The binder studied here covers a patch of an SMI1/KNR4 family protein from Bacillales, made up of several β-strands and the loops beside them. It is a 63-residue minibinder, and it lays one of its own strands alongside a strand of the target.

Target sequence: MWKEFVTAISNEYHFGNPASKTDVTQLQVELNVELTKELVGLFSETNGIFDYYHCPLIWSAKQVLEDNLFFRNFEEYQDLYMPFDNLLFFSDAGNGDLFCYAITKNGTIEKTDIYVWNHEDDSRIWVASSLQDYIEGWLTGRISV

Starting binder sequence: MKHKYILEFALINPEEGTKRYLAVAELKEELTVDDVLRIGQKVVEQTGAEGAEVVVEDVEEVN

Predicted structure:
Amino acid sequence: MWKEFVTAISNEYHFGNPASKTDVTQLQVELNVELTKELVGLFSETNGIFDYYHCPLIWSAKQVLEDNLFFRNFEEYQDLYMPFDNLLFFSDAGNGDLFCYAITKNGTIEKTDIYVWNHEDDSRIWVASSLQDYIEGWLTGRISV
Amino acid sequence: MKHKYILEFALINPEEGTKRYLAVAELKEELTVDDVLRIGQKVVEQTGAEGAEVVVEDVEEVN
């Protein structure tokens, strides 16, 4: 489903093996988050989606875990930016900006809305209504940074 | 005791349209209307959206 959806829009991306269920579970436990059904479904097909230069459309489960922990725990950011523990970053725009969901109470992602975090001004601007909308918008150029 | 909130603002610009912003705030006391106004104005200042009308669309306490 996801592989076919991406391929129908662009032939410049490639896929990996499915993410292990253990890695997805570990990511959810360590970040105290329940992933959306769409993102879990994507990871069951491919562990991230990347172009020929390994620039991500969607990070691997390992990168999601490691980079979210980094942003949440890096002390130098705590005086510069609003907290990151209510965001789940899952991709980057290539210029330092990151795409994310909002994590609300009890570690849930109540809305499938996607925001971009701007690394220059700390804004968190809505860019897409769903994972499918983000992928289509980014690949067609409707979403840009 | 800290109170943590997620807020969504619409920044309405007649020429550029509406953009939706997410803000996170930690406060010592419960959120007041004055806090919402202050946070919204800070979003305008941080993003350079001077002159936009600011409307709070959602507020959720997350702790």

All structures and outcomes below are computer predictions of binding, not measurements. Each candidate is made from, and compared with, the parent sequence, meaning the leading design at that point.

## Candidate 1: positions 4, 60 and 62

The binder changes K to P at position 4, E to D at position 60 and V to P at position 62, and predicted affinity decreases sharply. In the parent, K4 forms a salt bridge with target D85 and a hydrogen bond with N86, while E60 and V62 rest against target T104. The candidate has no reliable modelled placement. Proline removes the lysine's charge and may disrupt the first strand, but the mutations cannot be judged separately.

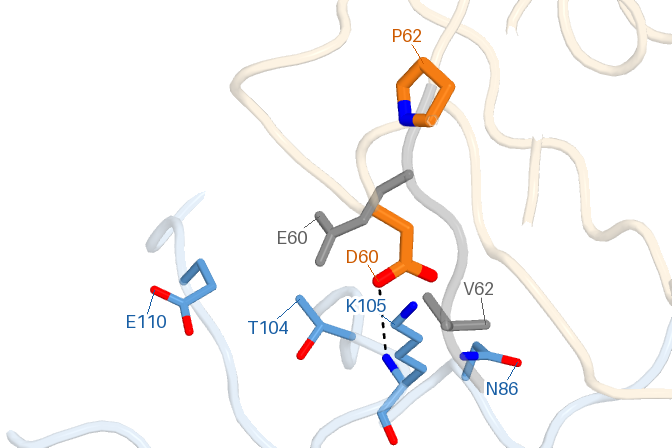
E to D at position 60 and V to P at position 62 near target N86, T104, K105 and E110, with old side chains gray, new ones orange and target residues blue. Here and below, any dashes link polar atoms that lie close in one sampled model; the discussion ignores those that don't recur across predictions.

## Candidate 2: positions 22 and 62

With L to Q at position 22 and V to T at position 62, the candidate is a much poorer predicted binder and cannot be placed with confidence. Binder L22, on the second strand, normally sits against target A102, Y115 and R124 and pairs with the backbone of R124. A polar amide probably suits this largely greasy site badly, though T62 may contribute too.

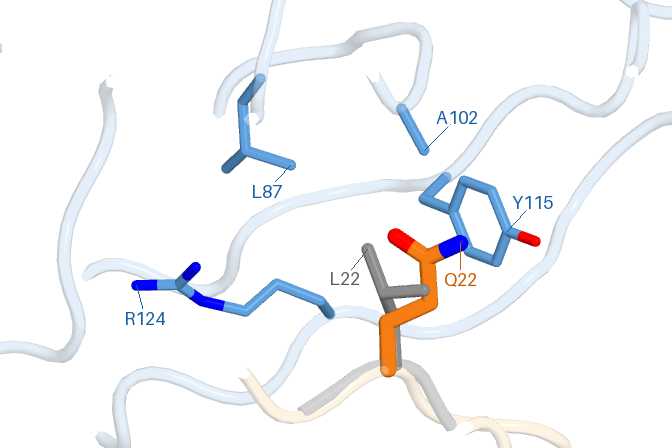
L to Q at position 22, overlaid on the earlier pose, with target L87, A102, Y115 and R124.

## Candidate 3: positions 21, 26 and 47

Combining Y to R at position 21, E to L at position 26 and T to I at position 47 greatly decreases predicted affinity. No dependable complex emerges. The parent's Y21 lies across target S123 and I125, whereas its E26 and T47 only graze the target, so losing the aromatic ring is the likeliest cause.

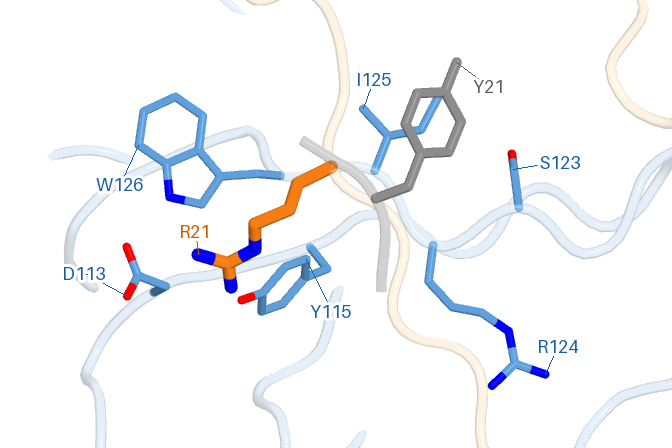
Y to R at position 21, overlaid on the earlier pose, near target S123, R124, I125 and W126.

## Candidate 4: position 22

The single mutation L to K at position 22 makes a far poorer predicted binder, again with an uncertain placement. Lysine would bring a positive charge into the leucine's nonpolar site, next to the positive target R124. That mismatch plausibly explains the loss.

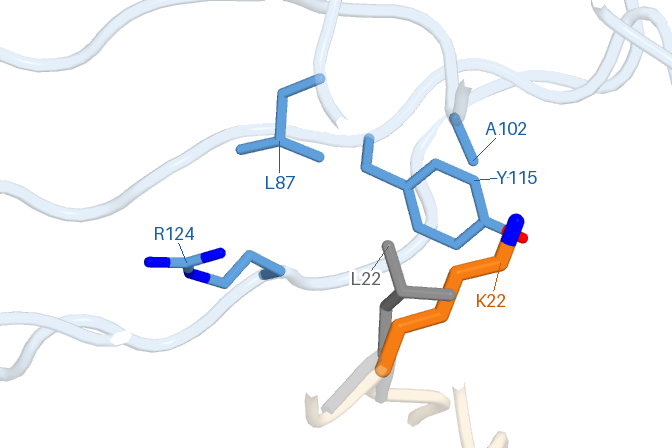
L to K at position 22, overlaid on the earlier pose, among target L87, A102, Y115 and R124.

## Candidate 5: position 24

Predicted affinity decreases with V to P at position 24. The valine touches target M82 and P83, but proline keeps only M82, and binder K4 loses its hydrogen bond to target N86. Proline lacks a backbone NH and fits strands poorly, so it may shift this side of the interface.

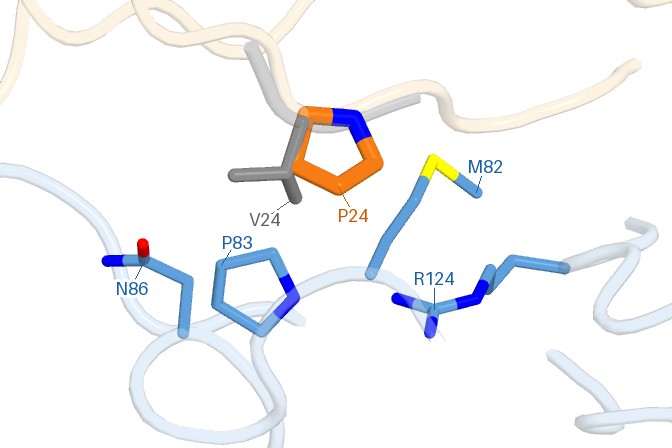
V to P at position 24, beside target M82, P83, N86 and R124.

## Candidate 6: positions 8 and 23

Changing E to Y at position 8 and A to V at position 23 gives a better predicted binder. Binder E8 gives up a salt bridge with target K111 and a hydrogen bond with Y115, and the new ring leans against both residues. V23 meets target M82, which alanine only brushes. Binder L22 trades target A102 for L87, and binder R20 loses its salt bridge with D113.

Added nonpolar contact seems to outweigh the lost polar bonds, though neither mutation is tested alone. Both enter the parent sequence.

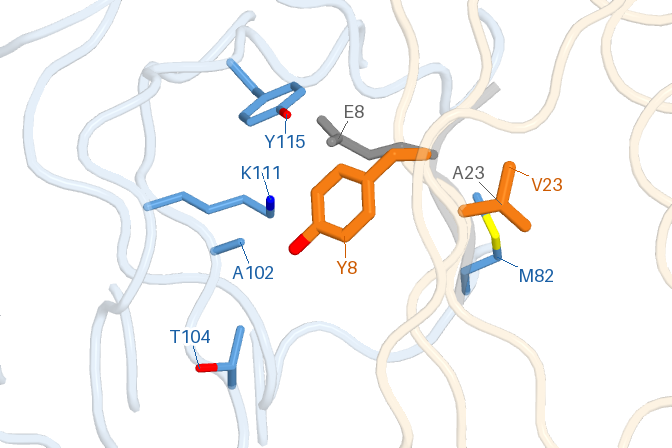
E to Y at position 8 and A to V at position 23, with target M82, K111 and Y115.

## Candidate 7: position 4

After K to Q at position 4, predicted affinity decreases. The lysine lies against target P83 and bonds to D85 and N86, while glutamine only skims P83 and N86. Shorter and neutral, it cannot form the salt bridge, which suggests that reach and positive charge matter here.

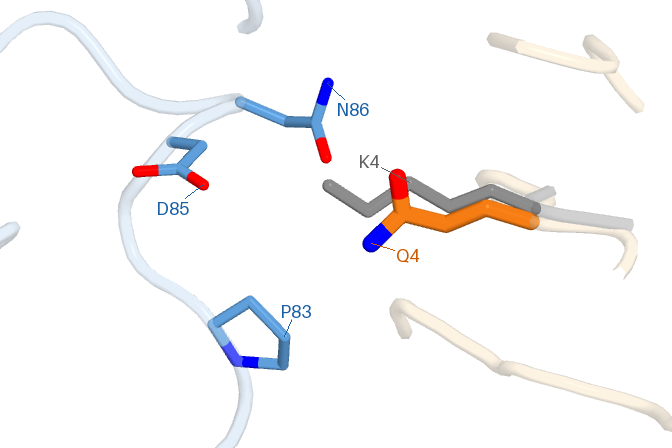
K to Q at position 4, facing target P83, D85 and N86.

## Candidate 8: position 47

Predicted affinity increases with T to V at position 47, in the binder's helix. Swapping a hydroxyl for a methyl group turns a residue with no consistent target contact into one that lightly touches target D121 and S123. Neighbouring binder Q46 gains a hydrogen bond to the backbone of target D122. The helix may settle better against the target, although such small changes explain the gain only in part. V47 is carried forward.

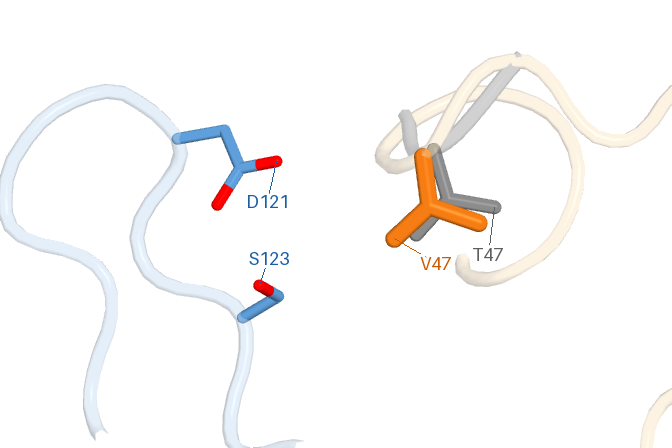
T to V at position 47, near target D121 and S123.

## Candidate 9: positions 20 and 46

R to S at position 20, together with Q to R at position 46, yields a poorer predicted binder. Binder S20 preserves the backbone pairing with target W126 but loses the arginine's packing against it. Binder R46 contacts target D121 and still bonds to its backbone, yet gives up D122 and S123. Binder K4 also packs less against target N86. Either mutation could be responsible.

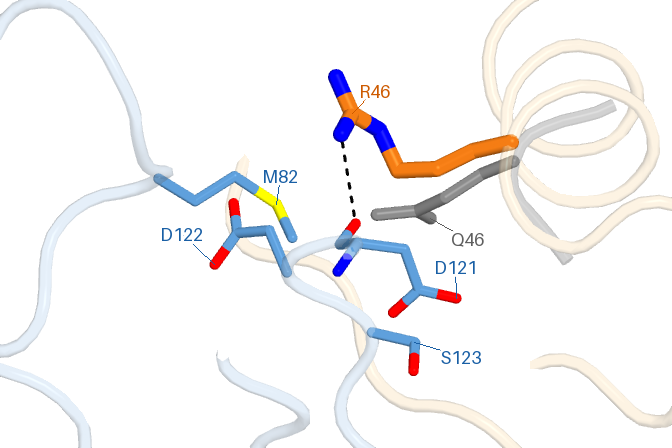
Q to R at position 46, with target M82, D121, D122 and S123.

## Candidate 10: positions 21 and 24

The pair Y to F at position 21 and V to F at position 24 brings a large decrease in predicted affinity. Binder F21 keeps target I125 but loses S123, and F24 reaches target M82 as well as P83. Although binder V62 picks up target N86, K4 loses its links to both D85 and N86. The bulky ring at position 24 may push that lysine away from its partners.

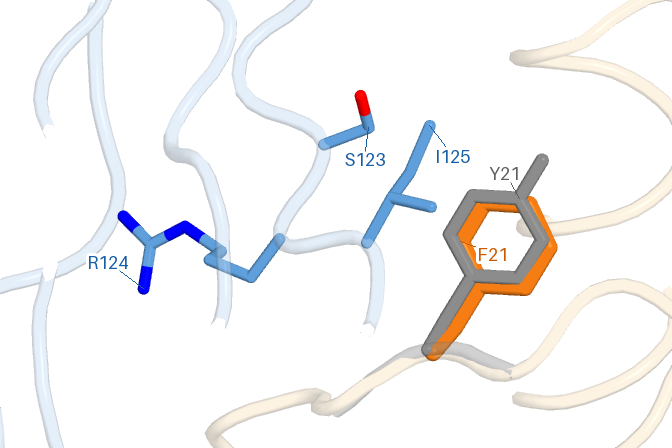
Y to F at position 21, against target S123, R124 and I125.

## Candidate 11: positions 4 and 22

This candidate carries K to N at position 4 and L to F at position 22, and it is a poorer predicted binder. Binder N4 no longer engages target D85 or N86. F22 retains the leucine's contacts and adds target A102. The missing lysine could account for the decline, as in candidate 7, so the worth of phenylalanine remains open.

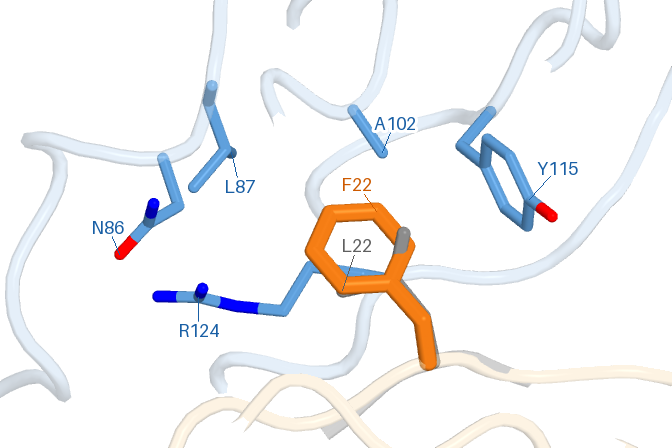
L to F at position 22, among target L87, A102, Y115 and R124.

## Candidate 12: positions 26, 28 and 46

With E to V at position 26, K to E at position 28 and Q to M at position 46, predicted affinity increases. Binder position 26 still just grazes target P83, and position 28 stays clear of the target. The visible change is at position 46, where glutamine's hydrogen bonds to the backbone of target D121 and D122 give way to methionine resting on D121 and S123. Those bonds appear dispensable, but methionine cannot take sole credit. All three mutations join the parent sequence.

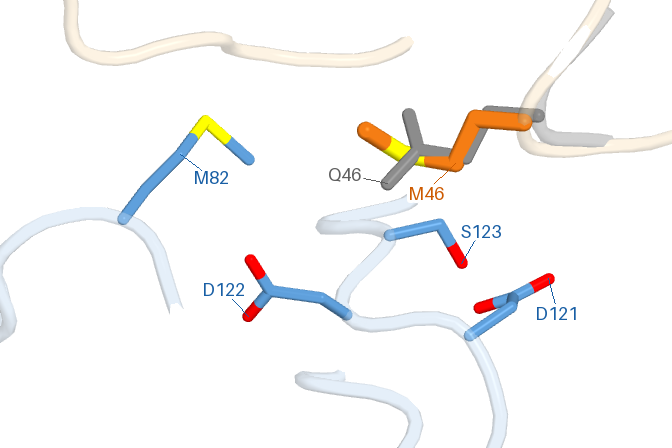
Q to M at position 46, with target M82, D121, D122 and S123.

## Candidate 13: positions 22 and 23

Mutating L to I at position 22 and V to L at position 23 produces a poorer predicted binder. L23 meets target M82 as valine does, but I22 loses target L87. Binder K4 also slips off target P83, and Y8 off Y115. Isoleucine branches nearer the backbone than leucine and may fill the site less well.

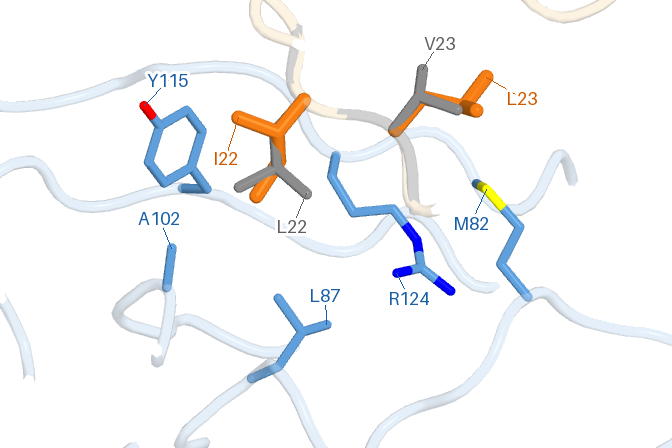
L to I at position 22 and V to L at position 23, with target M82, L87, Y115 and R124.

## Candidate 14: positions 60 and 63

E to Q at position 60 and N to F at position 63 leave predicted affinity essentially unchanged. Binder Q60 stays against target T104 and replaces a like-charge pairing with target E110 by a hydrogen bond. Binder F63 settles on target K105 and N106, and V62 gains N86. These contacts look favorable and do not explain the flat result, although the end of a chain may be too mobile to profit. Neither mutation is kept.

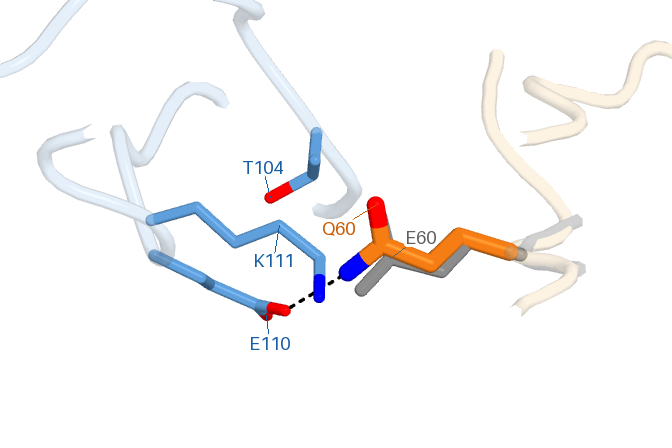
E to Q at position 60, near target T104, E110 and K111.

## Candidate 15: positions 21, 22 and 26

Predicted affinity decreases steeply with Y to E at position 21, L to I at position 22 and V to L at position 26. Binder E21 still touches target S123, R124 and I125, but puts a charge where a ring covers them in the parent. I22 again loses target L87, and L26 drifts from P83. Binder K4, Y8 and K19 lose packing with target P83, Y115 and I125, respectively. The fall exceeds that of candidate 13, which also has I22, hinting that glutamate adds its own cost.

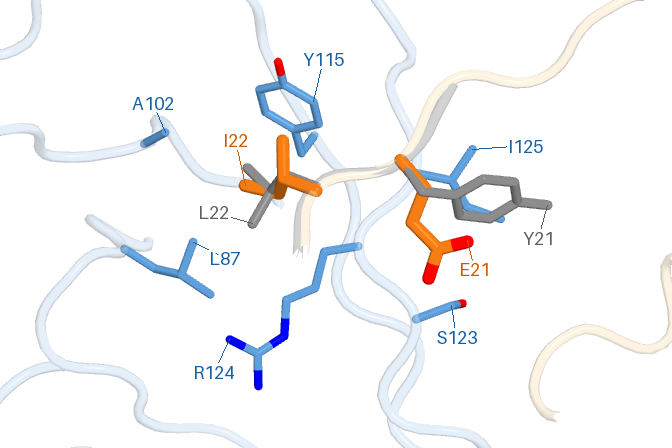
Y to E at position 21 and L to I at position 22, with target L87, Y115, S123, R124 and I125.

## Candidate 16: positions 21, 24 and 58

A poorer predicted binder results from Y to F at position 21, V to L at position 24 and D to E at position 58. Binder F21 loses target R124, L24 extends beyond target P83 to N86 and L87, and E58 maintains the salt bridge with target K111. Binder K4 and K19 come away from target P83 and I125. As in candidate 10, the missing hydroxyl and the larger residue at position 24 are both possible causes.

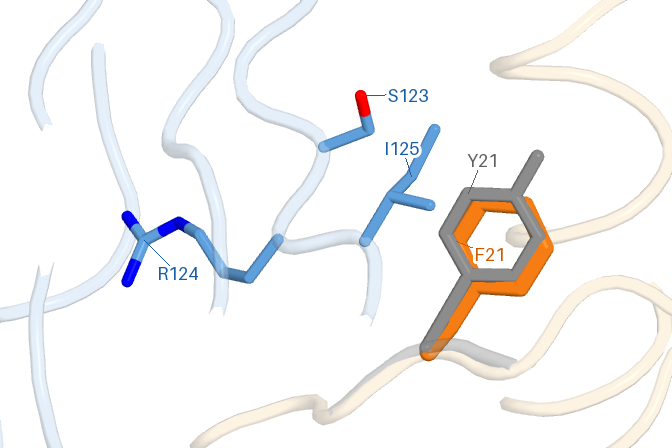
Y to F at position 21, beside target S123, R124 and I125.

## What the predictions favor

The best design is candidate 12, a far better predicted binder than the start, with a confidently modelled interface. Its new residues are Y8, V23, V26, E28, M46 and V47.

Final binder sequence: MKHKYILYFALINPEEGTKRYLVVAVLEEELTVDDVLRIGQKVVEMVGAEGAEVVVEDVEEVN

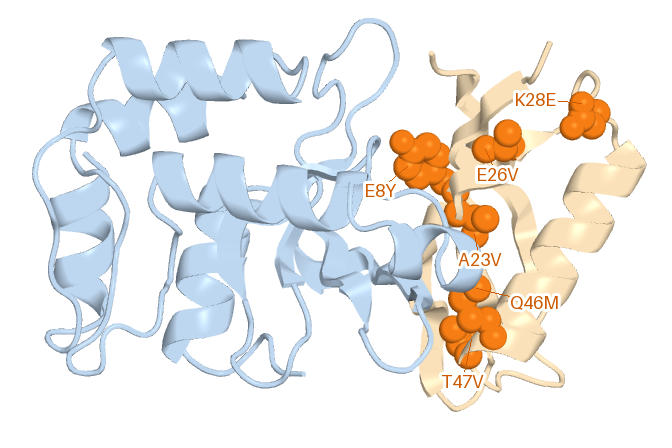
The final complex, with the target pale blue, the binder pale orange and side chains that differ from the start as orange spheres.

The binder's second strand carries the interface, with R20 and L22 pairing to the backbone of target W126 and R124. The predictions favor leucine at position 22, against target L87 and Y115, and tyrosine at position 21, over target S123 to I125. They also favor a long side chain at position 20 and compact valines at positions 23 and 24, facing target M82 and P83.

Around that strand, the preferred binder has lysine at position 4 for target D85 and N86, an aromatic ring at position 8 for target K111 and Y115, and nonpolar helix residues at positions 46 and 47 near target D121 and S123. Of these, only K4 and V47 are supported by single mutations.

The clearest things to avoid are a positive charge at position 22, proline at position 24 and loss of the lysine at position 4. Combined mutations also argue against glutamine or isoleucine at position 22, replacing Y21 and enlarging V24, while extra contacts at the binder's C-terminus bring no predicted gain.